# Designing a minibinder for a pyridoxamine 5'-phosphate oxidase domain protein

The target is a pyridoxamine 5'-phosphate oxidase N-terminal domain-containing protein from the Microgenomates group.

Target sequence: MIKITDQQKRLIEEKAIALATADLNSTPNVVGVACCKVVDDNKILITDNYMNKTRKNLLENKKIAIAVWSRDEKEGYQFKGMAEYLKSGEWKKMVDSDPDNEGLSHKAAVLITVEEIWDLVSPKLLAAK

Starting binder: HRHYRWRRRRGLRYRRYRYRGYDAYEFVFDDDDTVLVLLVDEDGEIVGIGDPEAAFKRAQQEPEKLLALILMIQDLDPEILEAIREIIR

The predicted pose of the binder on its target:
Amino acid sequence: MIKITDQQKRLIEEKAIALATADLNSTPNVVGVACCKVVDDNKILITDNYMNKTRKNLLENKKIAIAVWSRDEKEGYQFKGMAEYLKSGEWKKMVDSDPDNEGLSHKAAVLITVEEIWDLVSPKLLAAK
Amino acid sequence: HRHYRWRRRRGLRYRRYRYRGYDAYEFVFDDDDTVLVLLVDEDGEIVGIGDPEAAFKRAQQEPEKLLALILMIQDLDPEILEAIREIIR
Repeated sequence: MIKITDQQKRLIEEKAIALATADLNSTPNVVGVACCKVVDDNKILITDNYMNKTRKNLLENKKIAIAVWSRDEKEGYQFKGMAEYLKSGEWKKMVDSDPDNEGLSHKAAVLITVEEIWDLVSPKLLAAK
Repeated sequence: HRHYRWRRRRGLRYRRYRYRGYDAYEFVFDDDDTVLVLLVDEDGEIVGIGDPEAAFKRAQQEPEKLLALILMIQDLDPEILEAIREIIR
């Protein structure tokens, strides 16, 4: 059973994250994401403000990975899971009203269901579905 | 007040105006009408993203999130990214 801890949530919401996606030919793409929230025990909500290559990947390949870390706190986590790209509905309304997205495009919500969590500082599997 | 005219270049429309001593470049993408505003200093460096007031506040209070937004620009279509670079230059 996957549960994002409060410590992991704080890091995800306070730091920029790295988001990895790939097309169906396994060509990877990595971007930084500023607007990211933990919205359930196993769900992370990302805002599509300016995605292009990432959006194209997500529309054909739902697999993602996220890394987040703090050098000062010597803390880091990797999340793996599946993304849904949502242009309407309650998750879209949530990103539209999020103060963190003020003045940004907030074109869509990207809802991630987390399937694995890894500790990056002491590399080990913390949770799996 | 001065109103800068909209111009067009390779898949985008844009205008430039001044905001608190910075150049604000507003881009609208032809393919999906995405609006991107960049605040640019006199050296050509991006110092803010989004509507200028919100962007200025974000740059002061959340510099790591500004960096993430700057890095996301590299996710853009290469032709659009090249056009933006040429316009800001």

Every structure and outcome here comes from computed models of the complex, not from measurement.

## Round 1

The starting binder is our baseline. We change Asp51 to Leu, in a loop hydrogen-bonded backbone to backbone with target Gly103, and Met72 to Tyr, in helix 2 against target Val31, Tyr50 and Met51. Is this beneficial, detrimental or neutral?

The prediction is strongly detrimental. Leu51 loses the backbone bond, while Tyr72 leaves Val31 and bonds to the target backbone at Thr47 and Asn49. The ring may be too bulky, but either edit could be responsible.

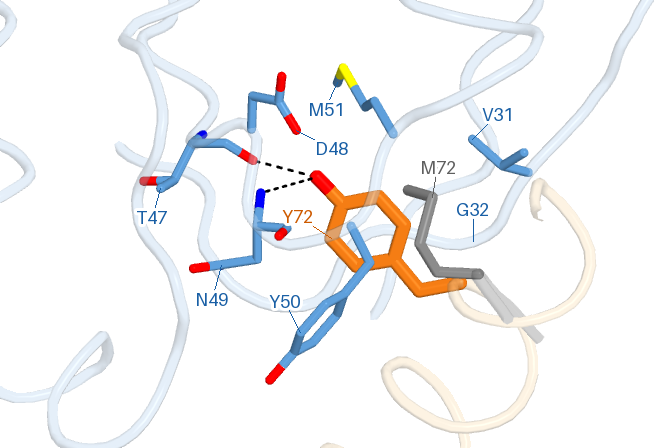
Met72 to Tyr near target Val31, Thr47, Asn49, Tyr50 and Met51, with the old side chain gray, the new one orange and the target blue. The close-ups each come from a single predicted structure, whose polar contacts are dashed; a bond that most other predictions lack is treated as absent in the text.

## Round 2

Now we change only Met72 to Gln, at that same spot against target Val31, Tyr50 and Met51. Which binds more strongly, variant or baseline?

The variant is predicted to be stronger, and Gln72 carries forward. It still packs against Tyr50 and Met51, and adds hydrogen bonds to the target backbone at Gly32, Asn49 and Tyr50. Gln is about as slender as Met, so it probably fits the same space while satisfying backbone groups that Met cannot.

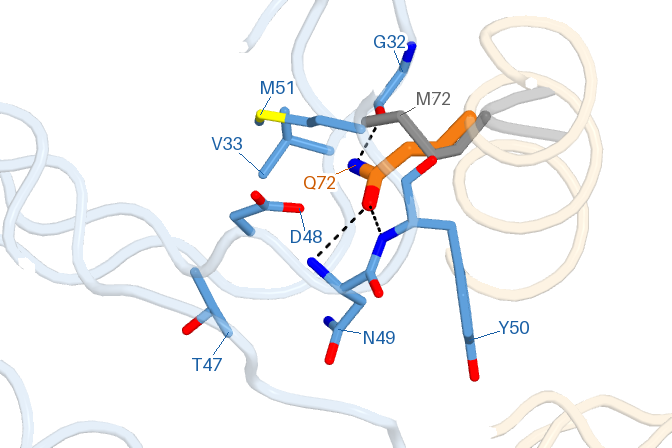
Met72 to Gln, with target Gly32, Asn49, Tyr50 and Met51.

## Round 3

We change Leu36 to Glu, on strand 4 against target Tyr50, and Asp51 to Gly, beside target Gly103. Better, worse or a tie?

Far worse, by prediction. Glu36 hydrogen-bonds to Tyr50, but Gly51 hardly reaches Gly103, and binder Thr34 loses its hold on target Tyr50 and Lys107. A misplaced charge or a looser loop could each explain this.

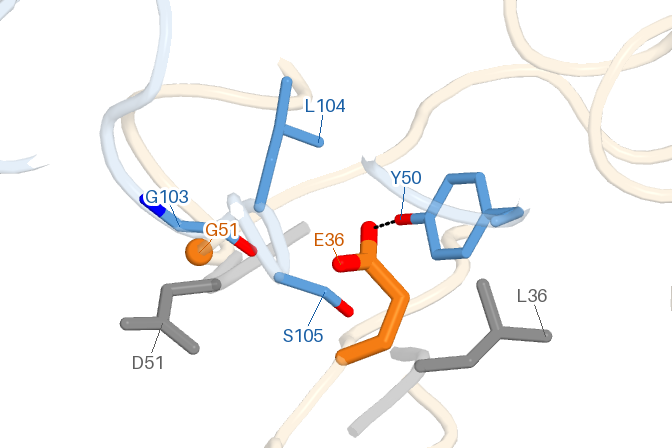
Leu36 to Glu and Asp51 to Gly, with target Tyr50, Gly103, Leu104 and Ser105.

## Round 4

Binder Asp75, at the end of helix 2, hydrogen-bonds to target Asn29 and Thr54 and to the backbone of Asn52, Lys53 and Thr54. What, is the effect of changing Asp75 to Asn?

Negative, in the model. Asn75 keeps none of that network, making just a bond from its own backbone to Asn52. A target helix begins here, and the exposed NH groups at a helix start probably favor a carboxylate over a neutral amide.

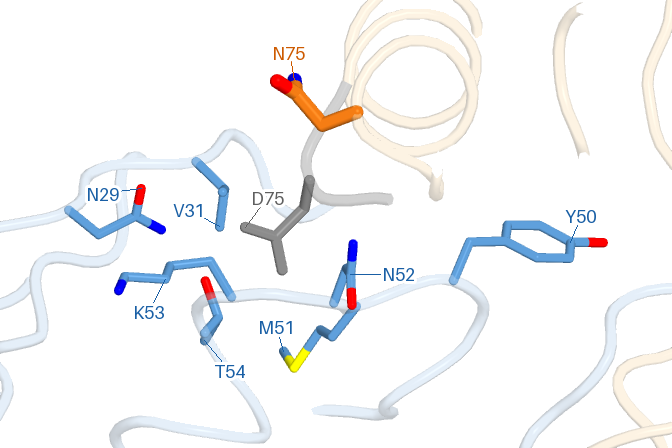
Asp75 to Asn, with target Asn29, Asn52, Lys53 and Thr54.

## Round 5

We change Asp33 to Leu, in a loop that only grazes target Ser105 and Lys107, and Ile49 to Phe, on strand 5 against target Tyr50. Beneficial, detrimental or neutral?

The pair is predicted to be detrimental. Leu33 remains marginal and Phe49 still meets Tyr50, but binder Thr34 leaves that ring and Asp51 leaves target Gly103. Phe may crowd its neighbors, though we cannot separate the edits.

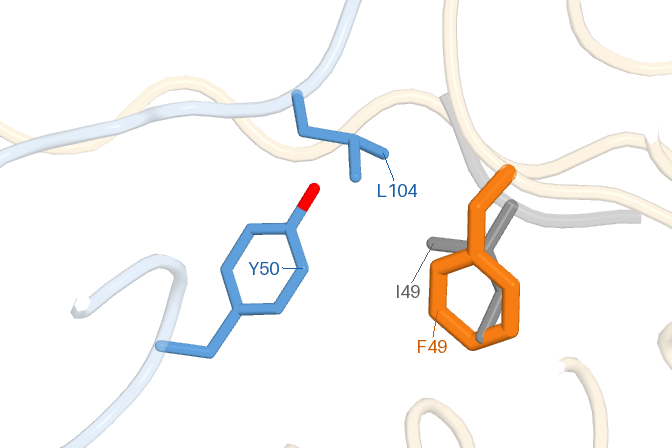
Ile49 to Phe, with target Tyr50 and Leu104.

## Round 6

Take Leu36 to Glu by itself, replacing the leucine that rests on target Tyr50. How does it rank against the baseline?

The baseline is predicted to bind far more strongly. Glu36 bonds to target Tyr50 and Ser105, yet binder Thr34 again loses Tyr50 and Lys107, and binder Val35 loses its backbone bond to Ser105. This edit alone suffices for a large loss, probably because new hydrogen bonds cannot repay burying a charge and disturbing the neighbors.

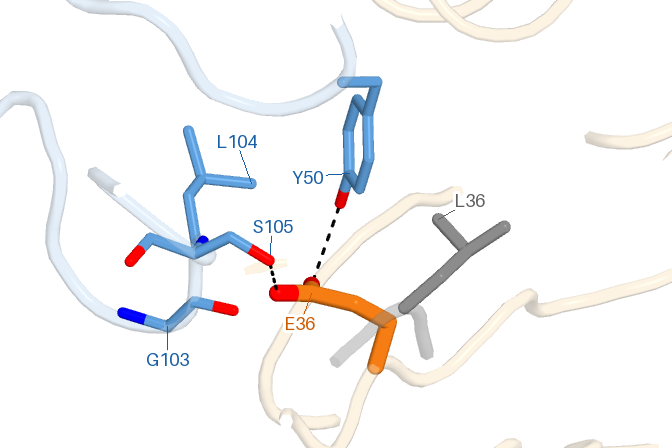
Leu36 to Glu, with target Tyr50, Leu104 and Ser105.

## Round 7

Binder Ile73, in helix 2, also lies against target Tyr50. Is Ile73 to Asn better, worse or a tie?

The model says far worse. Asn73 finds no lasting partner, and binder Ala68 comes away from target Val33 and Ala34. A small polar side chain likely leaves the tyrosine poorly covered and the helix less well seated.

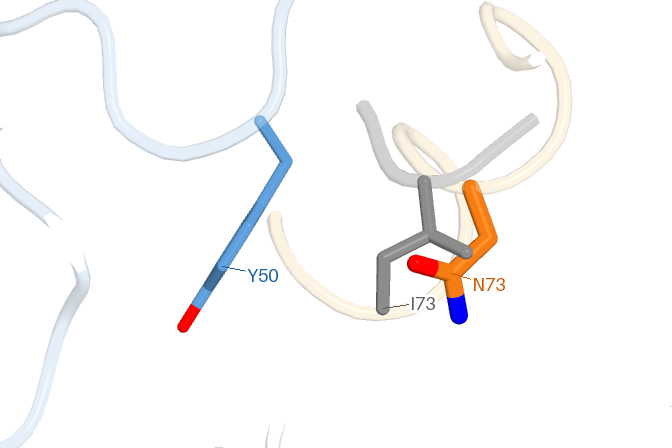
Ile73 to Asn, with target Tyr50.

## Round 8

Back to binder Asp75, which bonds to target Asn29 and the stretch from Asn52 to Thr54. What is the effect of Asp75 to Glu?

The predicted effect is negative. Glu75 keeps much of the network, but loses Asn29 and the backbone-to-backbone bond with Lys53. Charge alone seems insufficient: the extra carbon probably spoils the spacing.

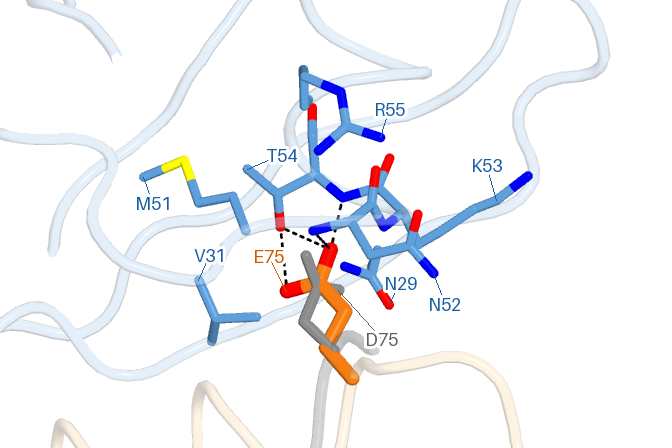
Asp75 to Glu, with target Asn29, Asn52, Lys53 and Thr54.

## Round 9

We change Ile49 to Ala, shortening a strand 5 side chain that contacts target Tyr50. Beneficial, detrimental or neutral?

Detrimental, the model predicts. Ala49 no longer reaches Tyr50 and only brushes target Leu104, while binder Leu69 loses Tyr50 too. Ile probably fills a space in the nonpolar cluster around that ring.

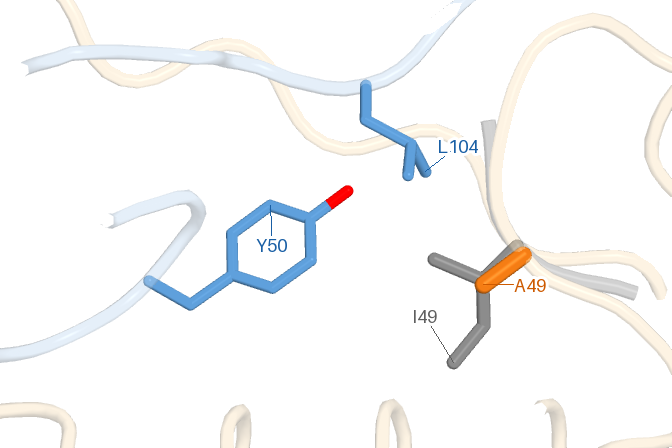
Ile49 to Ala, with target Tyr50 and Leu104.

## Round 10

We change Glu62 to Asn, at a loop position with no persistent target contact, and Ile73 to Leu, against target Tyr50. Which binds more strongly, variant or baseline?

The variant is predicted to be stronger, and both edits join the baseline. Asn62 bonds to the backbone of target Glu14, and Leu73 keeps the Tyr50 contact. Binder Glu64 and Lys65 gain bonds to the target backbone at Ala16 and Ala34, although Gln72 gives up Asn49 and Met51. Removing a negative charge near acidic target residues may help, as may Leu's preference for helices, but neither edit can claim the credit alone.

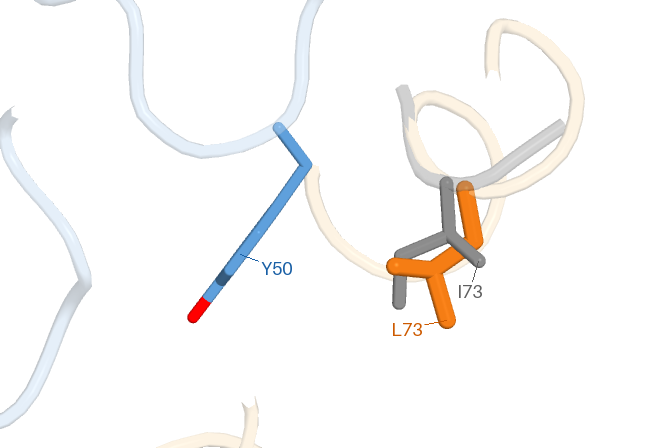
Ile73 to Leu, with target Tyr50.

## Round 11

Next comes Asp75 to Trp, replacing the carboxylate held by target Asn29 and Asn52 through Thr54. Better, worse or a tie?

Far worse, as modelled. Trp75 lies against target Val31 and Gly32 and makes none of the old hydrogen bonds. The large ring probably cannot fit the polar site, and its new packing seems a poor substitute.

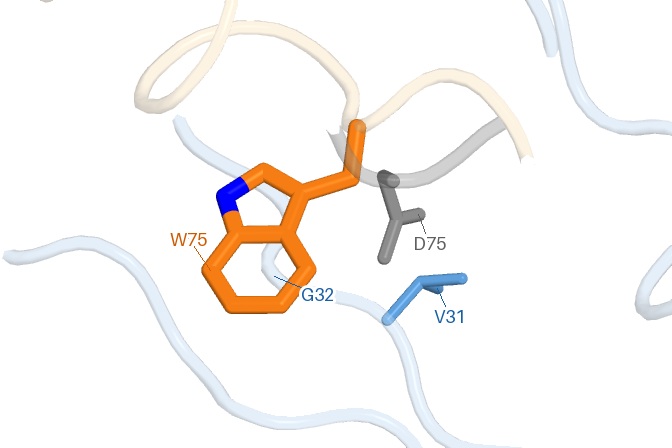
Asp75 to Trp, with target Val31 and Gly32 and the old binder laid onto the new pose.

## Round 12

Binder Thr34, in a loop, touches target Tyr50 and hydrogen-bonds to Lys107. What is the effect of Thr34 to Trp?

The computed effect is negative. Trp34 packs against Tyr50, Ser105 and Lys107, but the Lys107 bond disappears, as does the bond from binder Val35 to Ser105. Added bulk apparently does not make up for a small, well-placed hydroxyl.

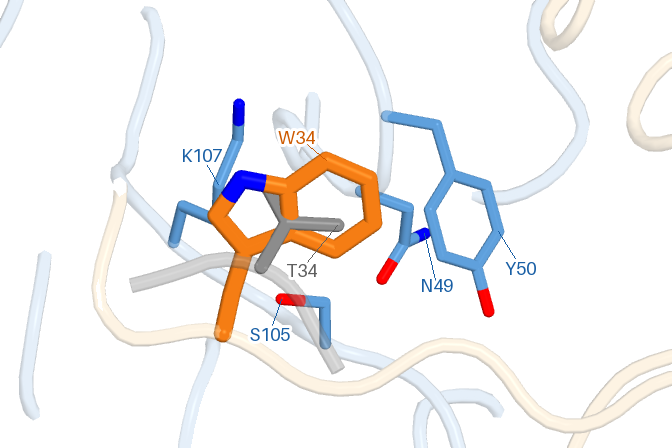
Thr34 to Trp, with target Tyr50, Ser105 and Lys107.

## Round 13

Binder Gln72 now packs against target Tyr50 and bonds to the backbone of Gly32 and Tyr50. Is Gln72 to Val beneficial, detrimental or neutral?

Strongly detrimental, by prediction. Val72 still touches Tyr50, but its short, nonpolar side chain cannot make either bond. Together with round 2, this suggests the position rewards both reach and a polar tip.

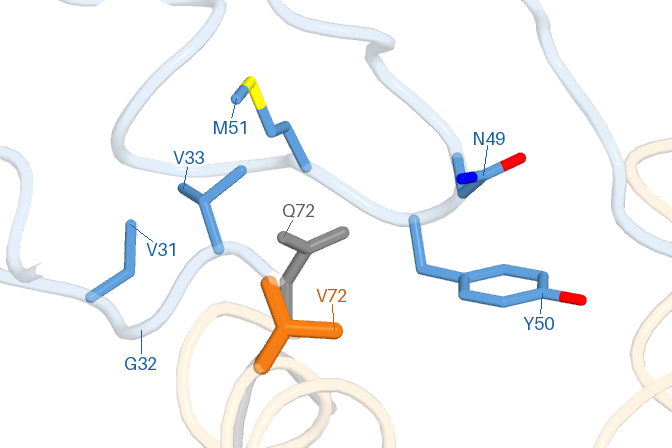
Gln72 to Val, with target Gly32, Tyr50 and Met51.

## Round 14

We change Asp75 to Thr, offering a hydroxyl where the carboxylate meets target Asn29 and Asn52 through Thr54. How does it rank against the baseline?

The baseline is expected to bind far more strongly. Like Asn, Thr75 manages only a bond from its backbone to Asn52. Being small and polar is apparently not enough without the charge and its two accepting oxygens.

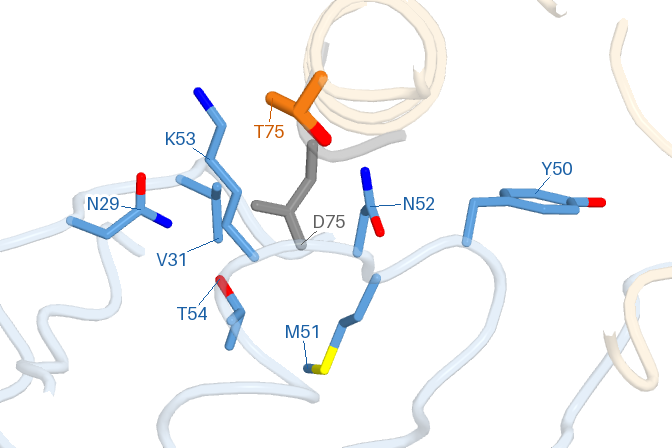
Asp75 to Thr, with target Asn29, Asn52, Lys53 and Thr54.

## Round 15

We change Leu36 to Lys, putting a positive charge where the leucine meets target Tyr50. Better, worse or a tie?

The prediction is far worse. Lys36 leaves Tyr50 and only skims target Gly103, and binder Thr34 loses both its partners. Since charges of either sign fare badly, this position probably needs nonpolar packing.

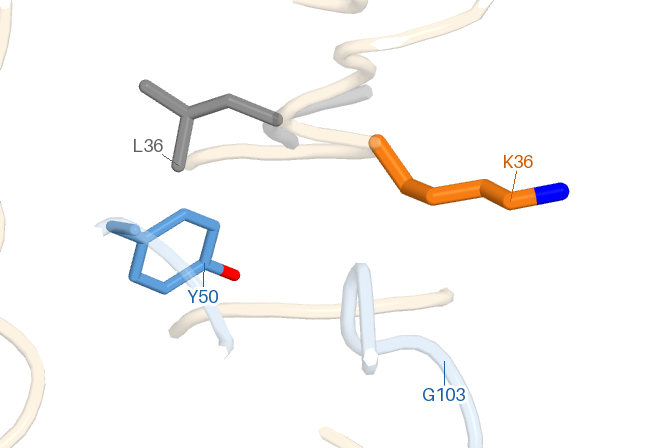
Leu36 to Lys, with target Tyr50 and Gly103.

## Round 16

We change Gly50 to Ala, in a binder loop just brushing target Gly103 and Leu104, and Asp75 to Tyr, at the site formed by target Asn29 and Asn52 through Thr54. What is the effect?

Strongly negative, in the prediction. The model cannot place this binder reliably, so there are no contacts to interpret. Losing Asp75 is a plausible cause, but Ala50 may contribute.

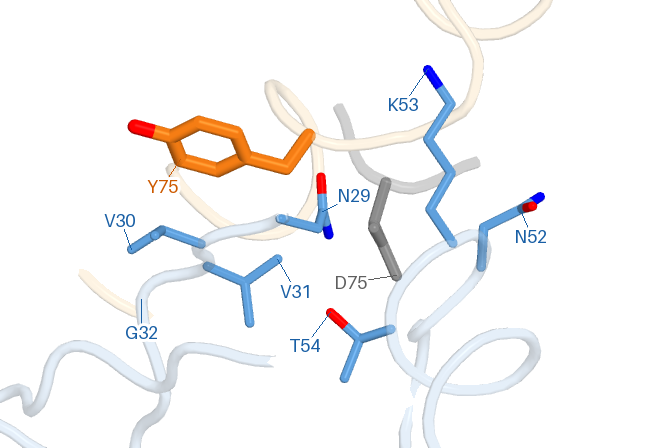
Asp75 to Tyr, with target Asn29, Val31, Asn52, Lys53 and Thr54.

## Round 17

We change Asn62 to Asp, where it bonds to the backbone of target Glu14, and Asp75 to Leu, where it bonds to target Asn29 and Asn52 through Thr54. Beneficial, detrimental or neutral?

The model calls it strongly detrimental. Neither new residue holds a contact, and the binder shifts on the target, its Asp31 now forming a salt bridge with target Lys56. Removing the Asp75 anchor could explain the move, though the charge at 62 may add to it.

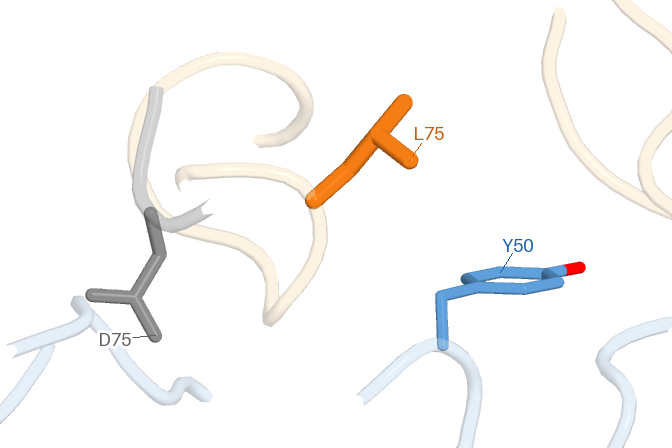
Asp75 to Leu, with target Tyr50 and the old binder laid onto the new pose.

## Round 18

We change Arg9 to Tyr, on strand 1 with no regular target contact, and Arg58 to Lys, in helix 1, where Arg touches target Leu104 and bonds to the backbone of Asp100 and Glu102. Which binds more strongly, variant or baseline?

They are predicted to be about equal, so the baseline stays. Tyr9 remains out of contact. Lys58 loses Leu104 but keeps both bonds and adds one to the backbone of target Pro99, suggesting that either long, positive side chain serves. Binder Asp51 and Glu64 lose their bonds to target Gly103 and Ala16, so those may be dispensable.

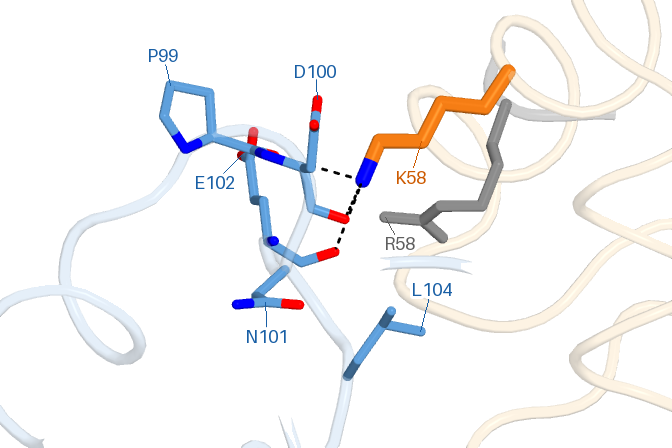
Arg58 to Lys, with target Pro99, Asp100, Glu102 and Leu104.

## What this target wants

The best design carries Met72 to Gln, Glu62 to Asn and Ile73 to Leu. It has a confidently modelled interface and is predicted to bind far better than the starting binder.

Final binder: HRHYRWRRRRGLRYRRYRYRGYDAYEFVFDDDDTVLVLLVDEDGEIVGIGDPEAAFKRAQQNPEKLLALILQLQDLDPEILEAIREIIR

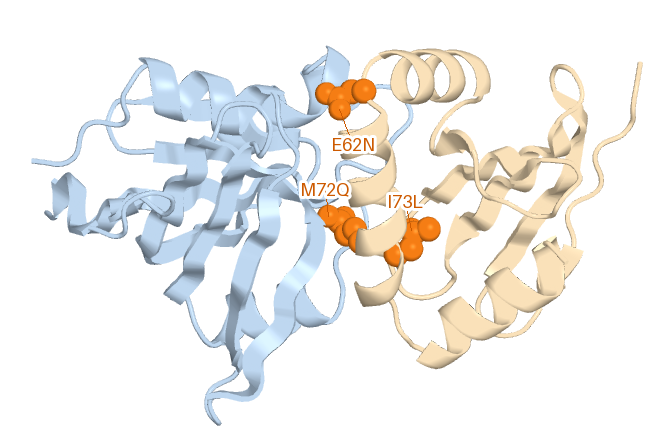
The whole final complex, with the target pale blue, the binder pale orange and the side chains that differ from the start as orange spheres.

The predictions favor polar side chains that meet the target's backbone precisely. Binder position 75 wants Asp, facing target Asn29 and Asn52 through Thr54; even its close relatives Asn and Glu fall short. Position 72 favors Gln, which reaches the backbone of target Gly32 and Tyr50.

They also favor medium-sized nonpolar side chains around target Tyr50: binder Leu36, Ile49 and Leu73. Beside this cluster, the small Thr34 bonds to target Lys107. Further out, position 58 appears to accept Arg or Lys, and Asn62 is favored, though only in variants that also carry Leu73.

The models argue against charge at 36, shrinking 49, a small polar residue at 73, a short nonpolar one at 72, and Trp at 34 or 75. An added contact, they suggest, is seldom worth disturbing the Asp75 network or the packing around target Tyr50.